# Shaping a minibinder for a bacterial FmdE-domain protein

The target is a bacterial formylmethanofuran dehydrogenase subunit E domain-containing protein, possibly just one domain of it: MIEAPEIFARIYARHGHRCPMSTLGGRLGLAALAALSSPDAELTAVYHNRTCALDGIALTTGCSEENGSLKVTTEGRHVLEIFFSSGEVVEVGLSDNAMQIAGEYRYLSNELEKGWESLSDQERSEREQQKELALDRILPALWQAPDEDLLTIRVGKGAL

The starting design is an 89-residue minibinder: RRLSPDEARRRARGMSEEELRALIREALRRQGYSGRSDRAVDNLYNVISARLAIETAAQYRRRAARASPALRRFYDIFRALLEIVADLA

Modelled complex:
């Protein structure tokens, strides 16, 4: 099993468990930061879906609802917009491939949780192990995939 | 004597957060960002440490070569960092 890179380990500690969507939130934030034209620009953000990705965005960019630098909308799009004080905007979205991988884990997790309240302690433990084994396969792929496999990135400039 | 690019990347991957932040500050200075705040170092540390942990040297070279104009500044800083590491040996 490959160890999580430090930034992702910190995301999971904040999130409370390992998760594909919080991992993808980290990828969104890291890609946005790499697109900076001015490394010290002050950042604000908008994310268009309330998901676990918010923890990854916060840990990588410092933009969070708690500190007032991030707004969340209910549009349901997996798109991060980072606004720089320099006047530039970076838009980073999750690709169809990224959403397919996250959806496959969500489907598996939902199946393993069916009838949870009627399971024995041993059955619950076995299903938790199956979830952990799936994460052991899925998360390294999300850490290691190139940006172009998981993300769409657009950089805009202010008018003029 | 002087490290190869692959050796420089491996050495950078093994550095502590404190060491890597110091290298980032020097790389920023070499790229003309004198007077930059700790915010720049924080942002770049998150990106560069992650890239060092997950990218191969070949992936780095491919992505740097294909970088859009928006990413060229980032790769100039990253390259400067690796050159500093190569000279530390």
């Amino acid at each position: 099993m490959i160890e999580a890179p430090e930034i992702f380990a910190r995301i999971y500690a904040r999130h409370g468990h390992r998760c594909p969507m919080s991992t993808l939130g980290g990828r969104l934030g890291l890609a946005a930061l790499a697109a900076l034209s001015s490394p010290d620009a002050e950042l604000t953000a908008v994310y268009h879906n309330r998901t676990c990705a918010l923890d990854g965005i916060a840990l990588t960019t410092g933009c969070s609802e708690e500190n007032g630098s991030l707004k969340v909308t209910t549009e349901g799009r997996h798109v991060l917009e980072i606004f720089f004080s320099s006047g530039e905007v970076v838009e980073v979205g999750l690709s169809d491939n990224a959403m397919q991988i996250a959806g496959e884990y969500r489907y598996l997790s939902n199946e393993l949780e069916k009838g949870w309240e009627s399971l024995s302690d041993q059955e619950r433990s076995e299903r938790e192990q199956q979830k952990e084994l799936a994460l052991d396969r899925i998360l390294p792929a999300l850490w290691q995939a190139p940006d172009e496999d998981l993300l769409t990135i657009r950089v805009g400039k202010g008018a003029l | 004597r002087r490290l190869s690019p692959d050796e420089a990347r491996r050495r950078a991957r093994g550095m502590s957060e404190e060491e890597l932040r110091a290298l980032i500050r020097e790389a920023l200075r070499r790229q003309g960002y004198s007077g930059r705040s700790d915010r720049a170092v924080d942002n770049l540390y998150n990106v560069i440490s992650a890239r060092l942990a997950i990218e191969t040297a070949a992936q780095y070279r491919r992505r740097a070569a294909r970088a859009s104009p928006a990413l060229r500044r980032f790769y100039d800083i990253f390259r400067a960092l690796l050159e500093i590491v190569a000279d530390l040996a």

The target's site combines a hydrophobic helix face (L30, L33, A34, A35) with the loop that follows, from L36 to the acidic D40. Nearby lie P5, E6, F8, T60 and W143.

Every structure here, and every gain, loss or tie, is computed rather than measured. Each variant is compared with the baseline, the best design so far.

## The loop and the helices beside it

What happens with A40K and A53I in the binder's third helix?

Result: The variant ranks far lower. K40 keeps alanine's contact with target P39 but not D40, and binder R36 loses its salt bridge to D40. I53 loses alanine's contact with target P5. Either swap could be responsible.

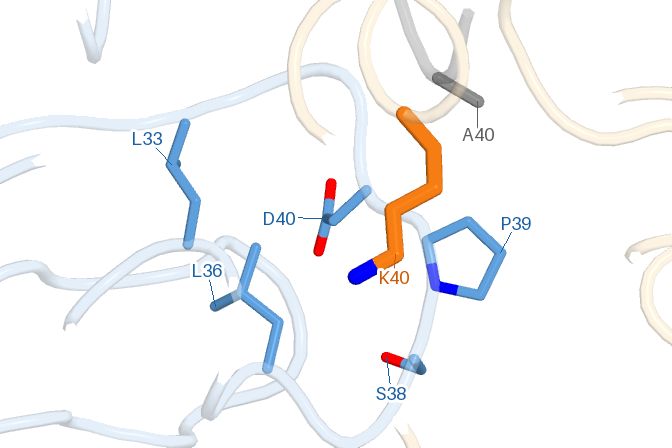
A40K beside target P39 and D40, with the old side chain gray, the new one orange and target residues blue. Here and below, any dashes link polar atoms that lie close in one sampled model; the discussion ignores those that don't recur across predictions.

How do the binder loop swaps R36E and L71F fare?

Result: Predicted binding is essentially unchanged, and the baseline stays. E36 replaces the salt bridge to target D40 with a like-charge pairing, while F71 adds target I153 to leucine's contacts with A34 and A35. The bridge may be dispensable, or the effects may cancel.

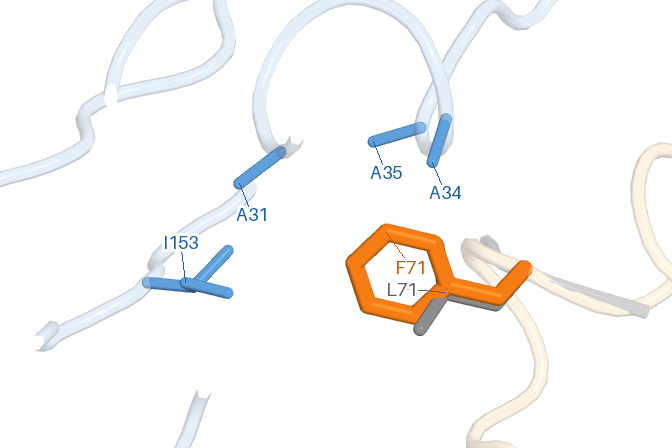
L71F near target A34, A35 and I153.

What about N46R with I54M?

Result: This pair is predicted to bind worse. R46 rests against target L33, giving up asparagine's hydrogen bond to the T60 backbone. M54 trades target W143 for F8, and binder R36 loses its salt bridge. The added packing apparently fails to repay these losses.

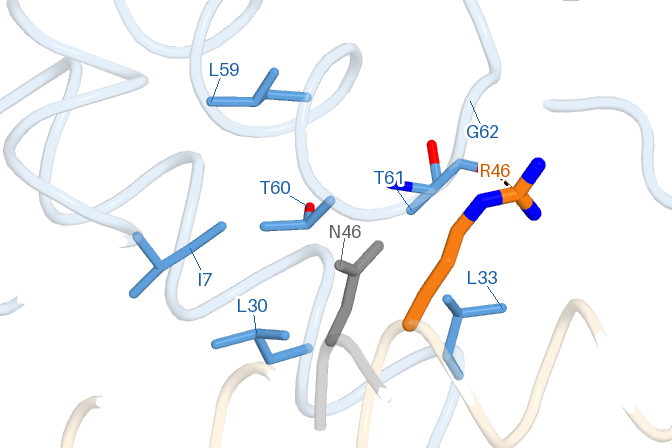
N46R near target L33 and T60.

How does the design respond to R36L and L44S?

Result: It ranks higher, and both swaps enter the baseline. Binder L36 lies against target D40 without arginine's salt bridge, while position 44 only grazes target P39 before and after. The contacts don't explain the gain.

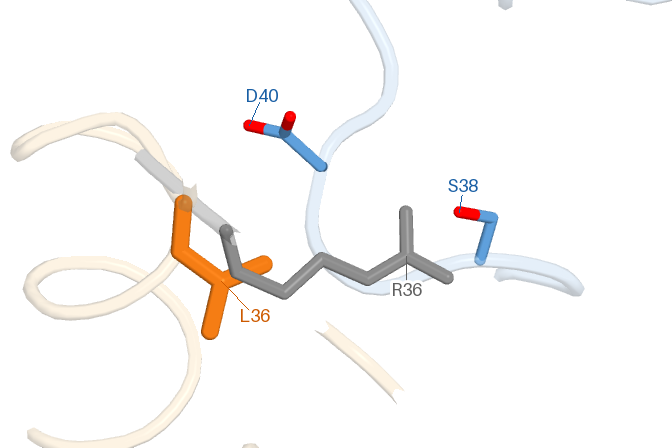
R36L beside target S38 and D40.

## The hydrophobic face and its rim

What do V47E and F74D do?

Result: Predicted binding is sharply reduced. Binder V47 had covered target L30 and L33, and F74 had covered A34. With acids there, the binder cannot be placed reliably, probably because burying charge against a nonpolar surface is costly.

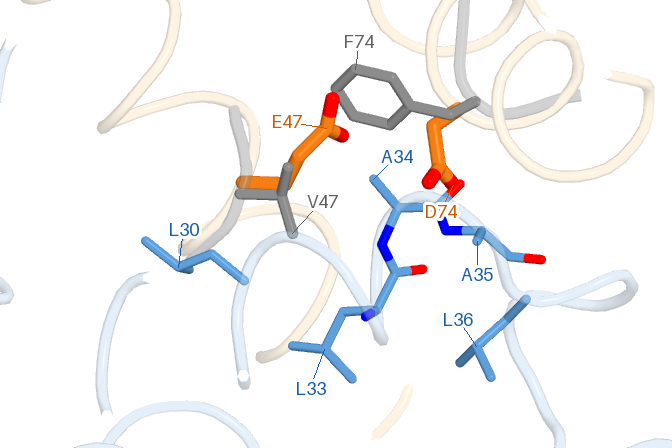
V47E and F74D, laid onto the earlier design's pose, near target L30, L33 and A34.

How do two methionines, Y33M and A40M, compare?

Result: They rank far lower. M33 meets target P39 as tyrosine did, and M40 adds target P39 and A41 to alanine's contact with D40. Nothing in these contacts accounts for the drop.

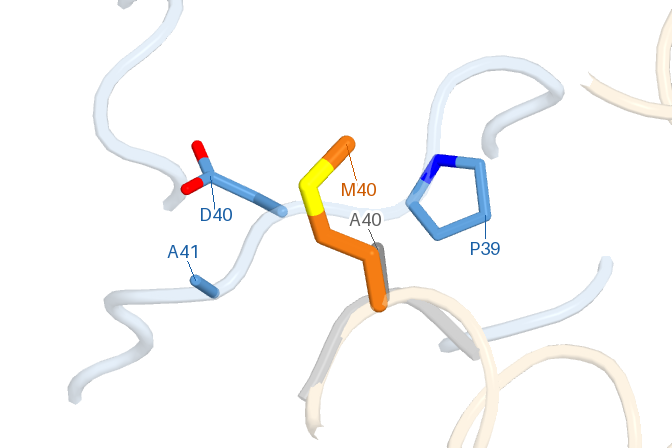
A40M beside target P39, D40 and A41.

What follows from L71Q and R73E?

Result: The pair is predicted to be very damaging. Polar Q71 only brushes target A34 and A35, where leucine packed. E73 still touches target S37 but loses arginine's hydrogen bond to its backbone. Uncovering the two alanines plausibly contributes.

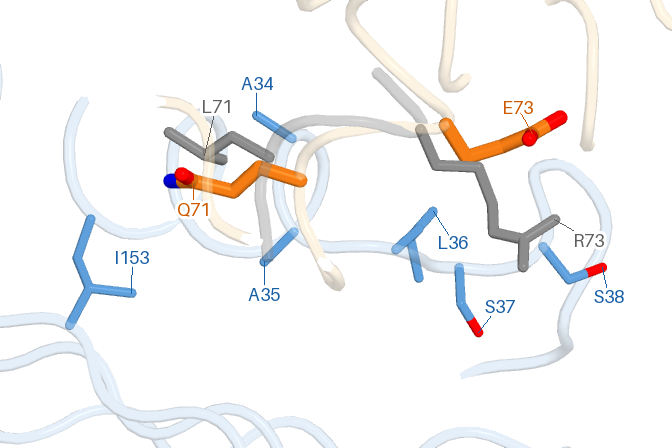
L71Q and R73E near target A34, A35 and S37.

And E17D with R73Q?

Result: This variant is predicted to bind much worse. Q73 keeps the backbone hydrogen bond to target S37 and adds one to target L36. The shorter D17, however, loses glutamate's salt bridge to target R10, and binder Y45 loses its hydrogen bond to target E6. The cost may lie there, though neither swap is tested alone.

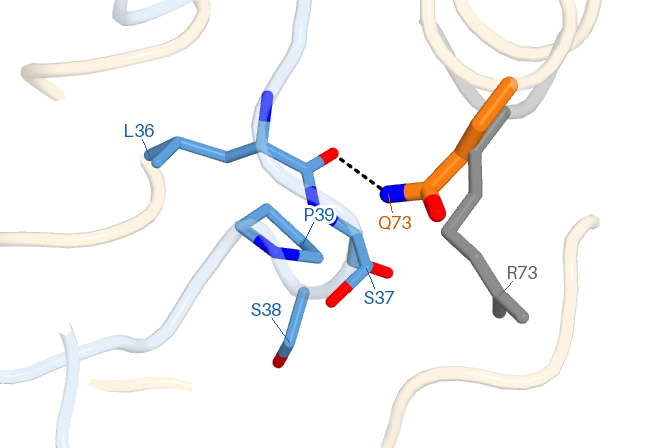
R73Q beside target L36 and S37.

Where do the binder swaps L36K and N43Q lead?

Result: They are predicted to be tolerated, ranking about level, and are not kept. K36 loses leucine's contact with target D40, while Q43, a slightly longer amide, sits against target L33 as asparagine did.

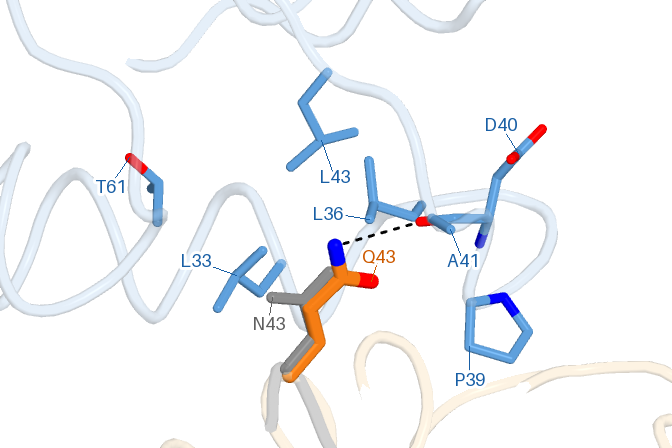
N43Q near target L33, L36 and L43.

## The W143 edge and the P39 corner

What comes of I54T and T56S?

Result: Predicted binding is improved, and both swaps are carried forward. T54 keeps isoleucine's contact with target W143 and exchanges P5 for Q144, a neighbor that may suit a small polar side chain. Position 56 makes no lasting contact either way. Binder R73 also engages more of the target loop, so the source of the gain is uncertain.

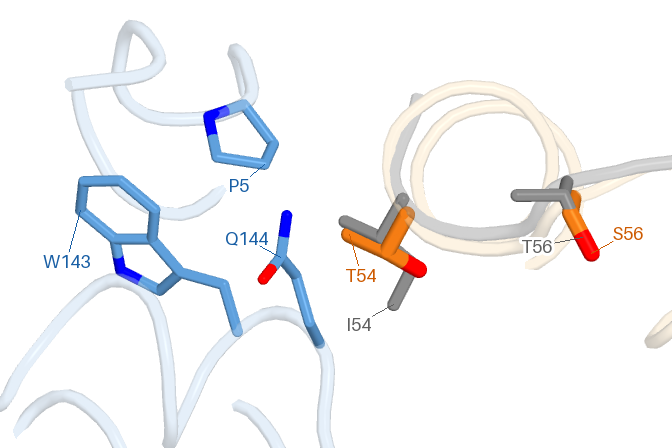
I54T and T56S with target P5, W143 and Q144.

How do Y33I and F74N, which remove two aromatic rings, fare?

Result: The variant ranks far lower. I33 still touches target P39 and N74 still touches A34, but binder L28 loses target P39 and binder V47 loses target L30. The rings may support the packing around them.

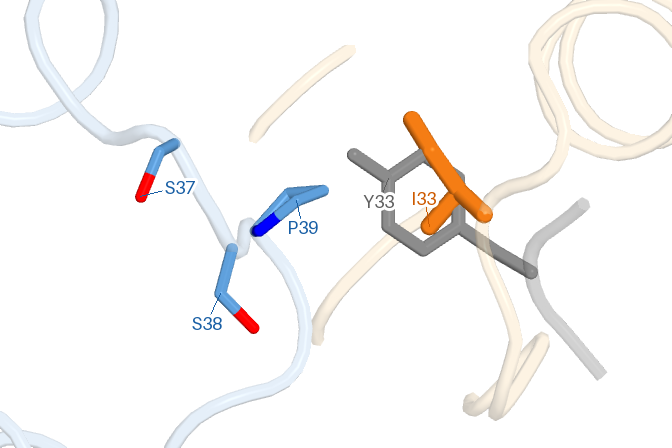
Y33I beside target S37, S38 and P39.

What happens with A50V and R73L?

Result: The pair is predicted to be advantageous and becomes the baseline. V50 packs against target F8 and L30, where alanine scarcely reached the surface, so it probably fills a hydrophobic gap. L73 gives up arginine's backbone hydrogen bonds but still lies along target S37, S38 and P39. Binder R63 also gains a salt bridge to target D147. Neither swap can take sole credit.

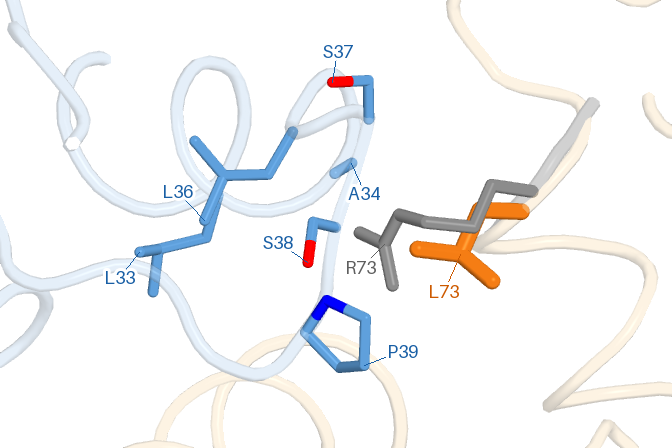
R73L along target S37, S38 and P39.

## Around L33 and D40

What do two phenylalanines, N43F and L73F, bring?

Result: Predicted binding is greatly reduced. F43 adds target L43 to asparagine's contact with L33, but F73 keeps only P39 of leucine's partners on the target loop. Binder L28 loses target P39, and binder R39 loses T60 and T61, suggesting that the bulk shifts the fit.

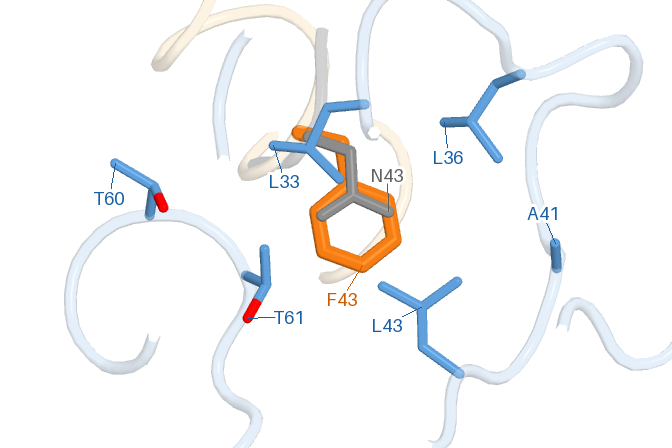
N43F near target L33, L43 and T61.

What about the binder swaps S37L and A40Q?

Result: They rank far lower. Position 37 only skims target D40 in either form. Q40 meets target P39 more fully than alanine did, while binder L28 loses that proline and binder L36 loses target D40. The new contact may come at its neighbors' expense.

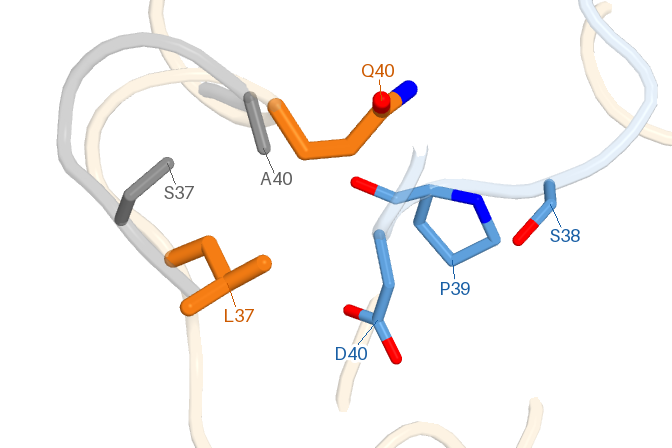
A40Q and S37L beside target S38, P39 and D40.

How does the design take A70F and F74Y?

Result: It is predicted to bind much worse. F70 packs against target V155, which alanine only grazed, and Y74 adds target L33 and L36 to phenylalanine's contact with A34. Yet binder V47 loses target L30, and binder R63 loses its salt bridge. The added ring or hydroxyl may unsettle the pose.

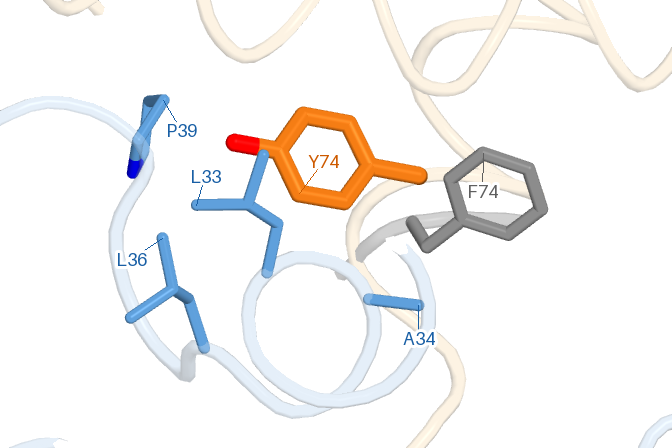
F74Y near target L33, A34 and L36.

What does A40K do when paired with Y45L?

Result: Predicted binding is about unchanged, so the baseline stands. Where alanine made little contact, K40 forms salt bridges with target D40 and E42, while L45 loses tyrosine's hydrogen bond to target E6. These effects may offset each other. Lysine at binder position 40 is evidently tolerable in some settings.

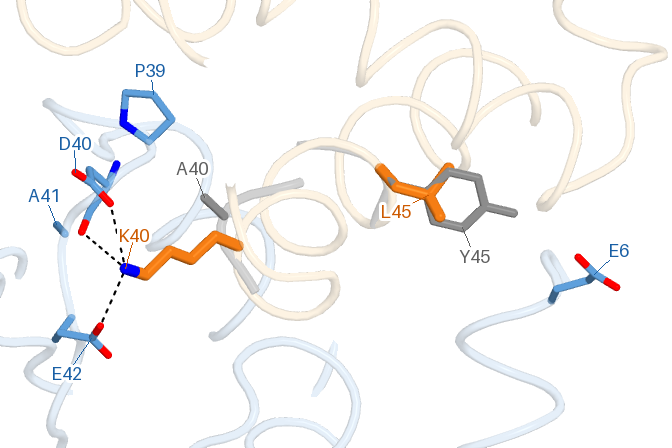
A40K and Y45L with target E6, D40 and E42.

## The whole interface

The best design carries R36L, L44S, A50V, I54T, T56S and R73L. It ranks far higher than the start, and its interface is predicted with confidence.

Its sequence is: RRLSPDEARRRARGMSEEELRALIREALRRQGYSGLSDRAVDNSYNVISVRLATESAAQYRRRAARASPALRLFYDIFRALLEIVADLA

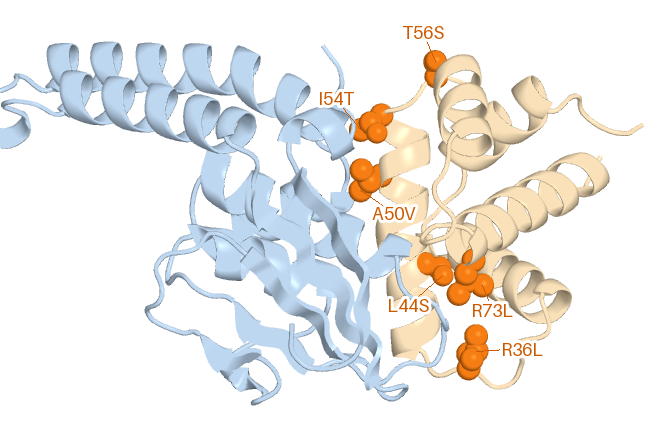
The final complex, with the target pale blue, the binder pale orange and side chains that differ from the start as orange spheres.

The predictions favor nonpolar cover for the target's hydrophobic face: binder V47 on L30 and L33, V50 on F8 and L30, F74 on A34, and a hydrophobic residue at 71 on A34 and A35. Binder L28, Y33, L36 and L73 gather around target P39, and a salt bridge to D40 appears optional.

Around this core, they favor modest polar side chains: binder N43 against target L33, N46 bonded to the T60 backbone, and T54 beside W143 and Q144. Binder E17, Y45 and R63 supply polar links to target R10, E6 and D147, respectively.

Because the swaps come in pairs, advice on single positions is tentative. Still, the predictions argue against acids at binder positions 47 and 74, polar replacements at 71 and 74, losing the ring at 33, and added bulk that gains one contact while displacing established ones.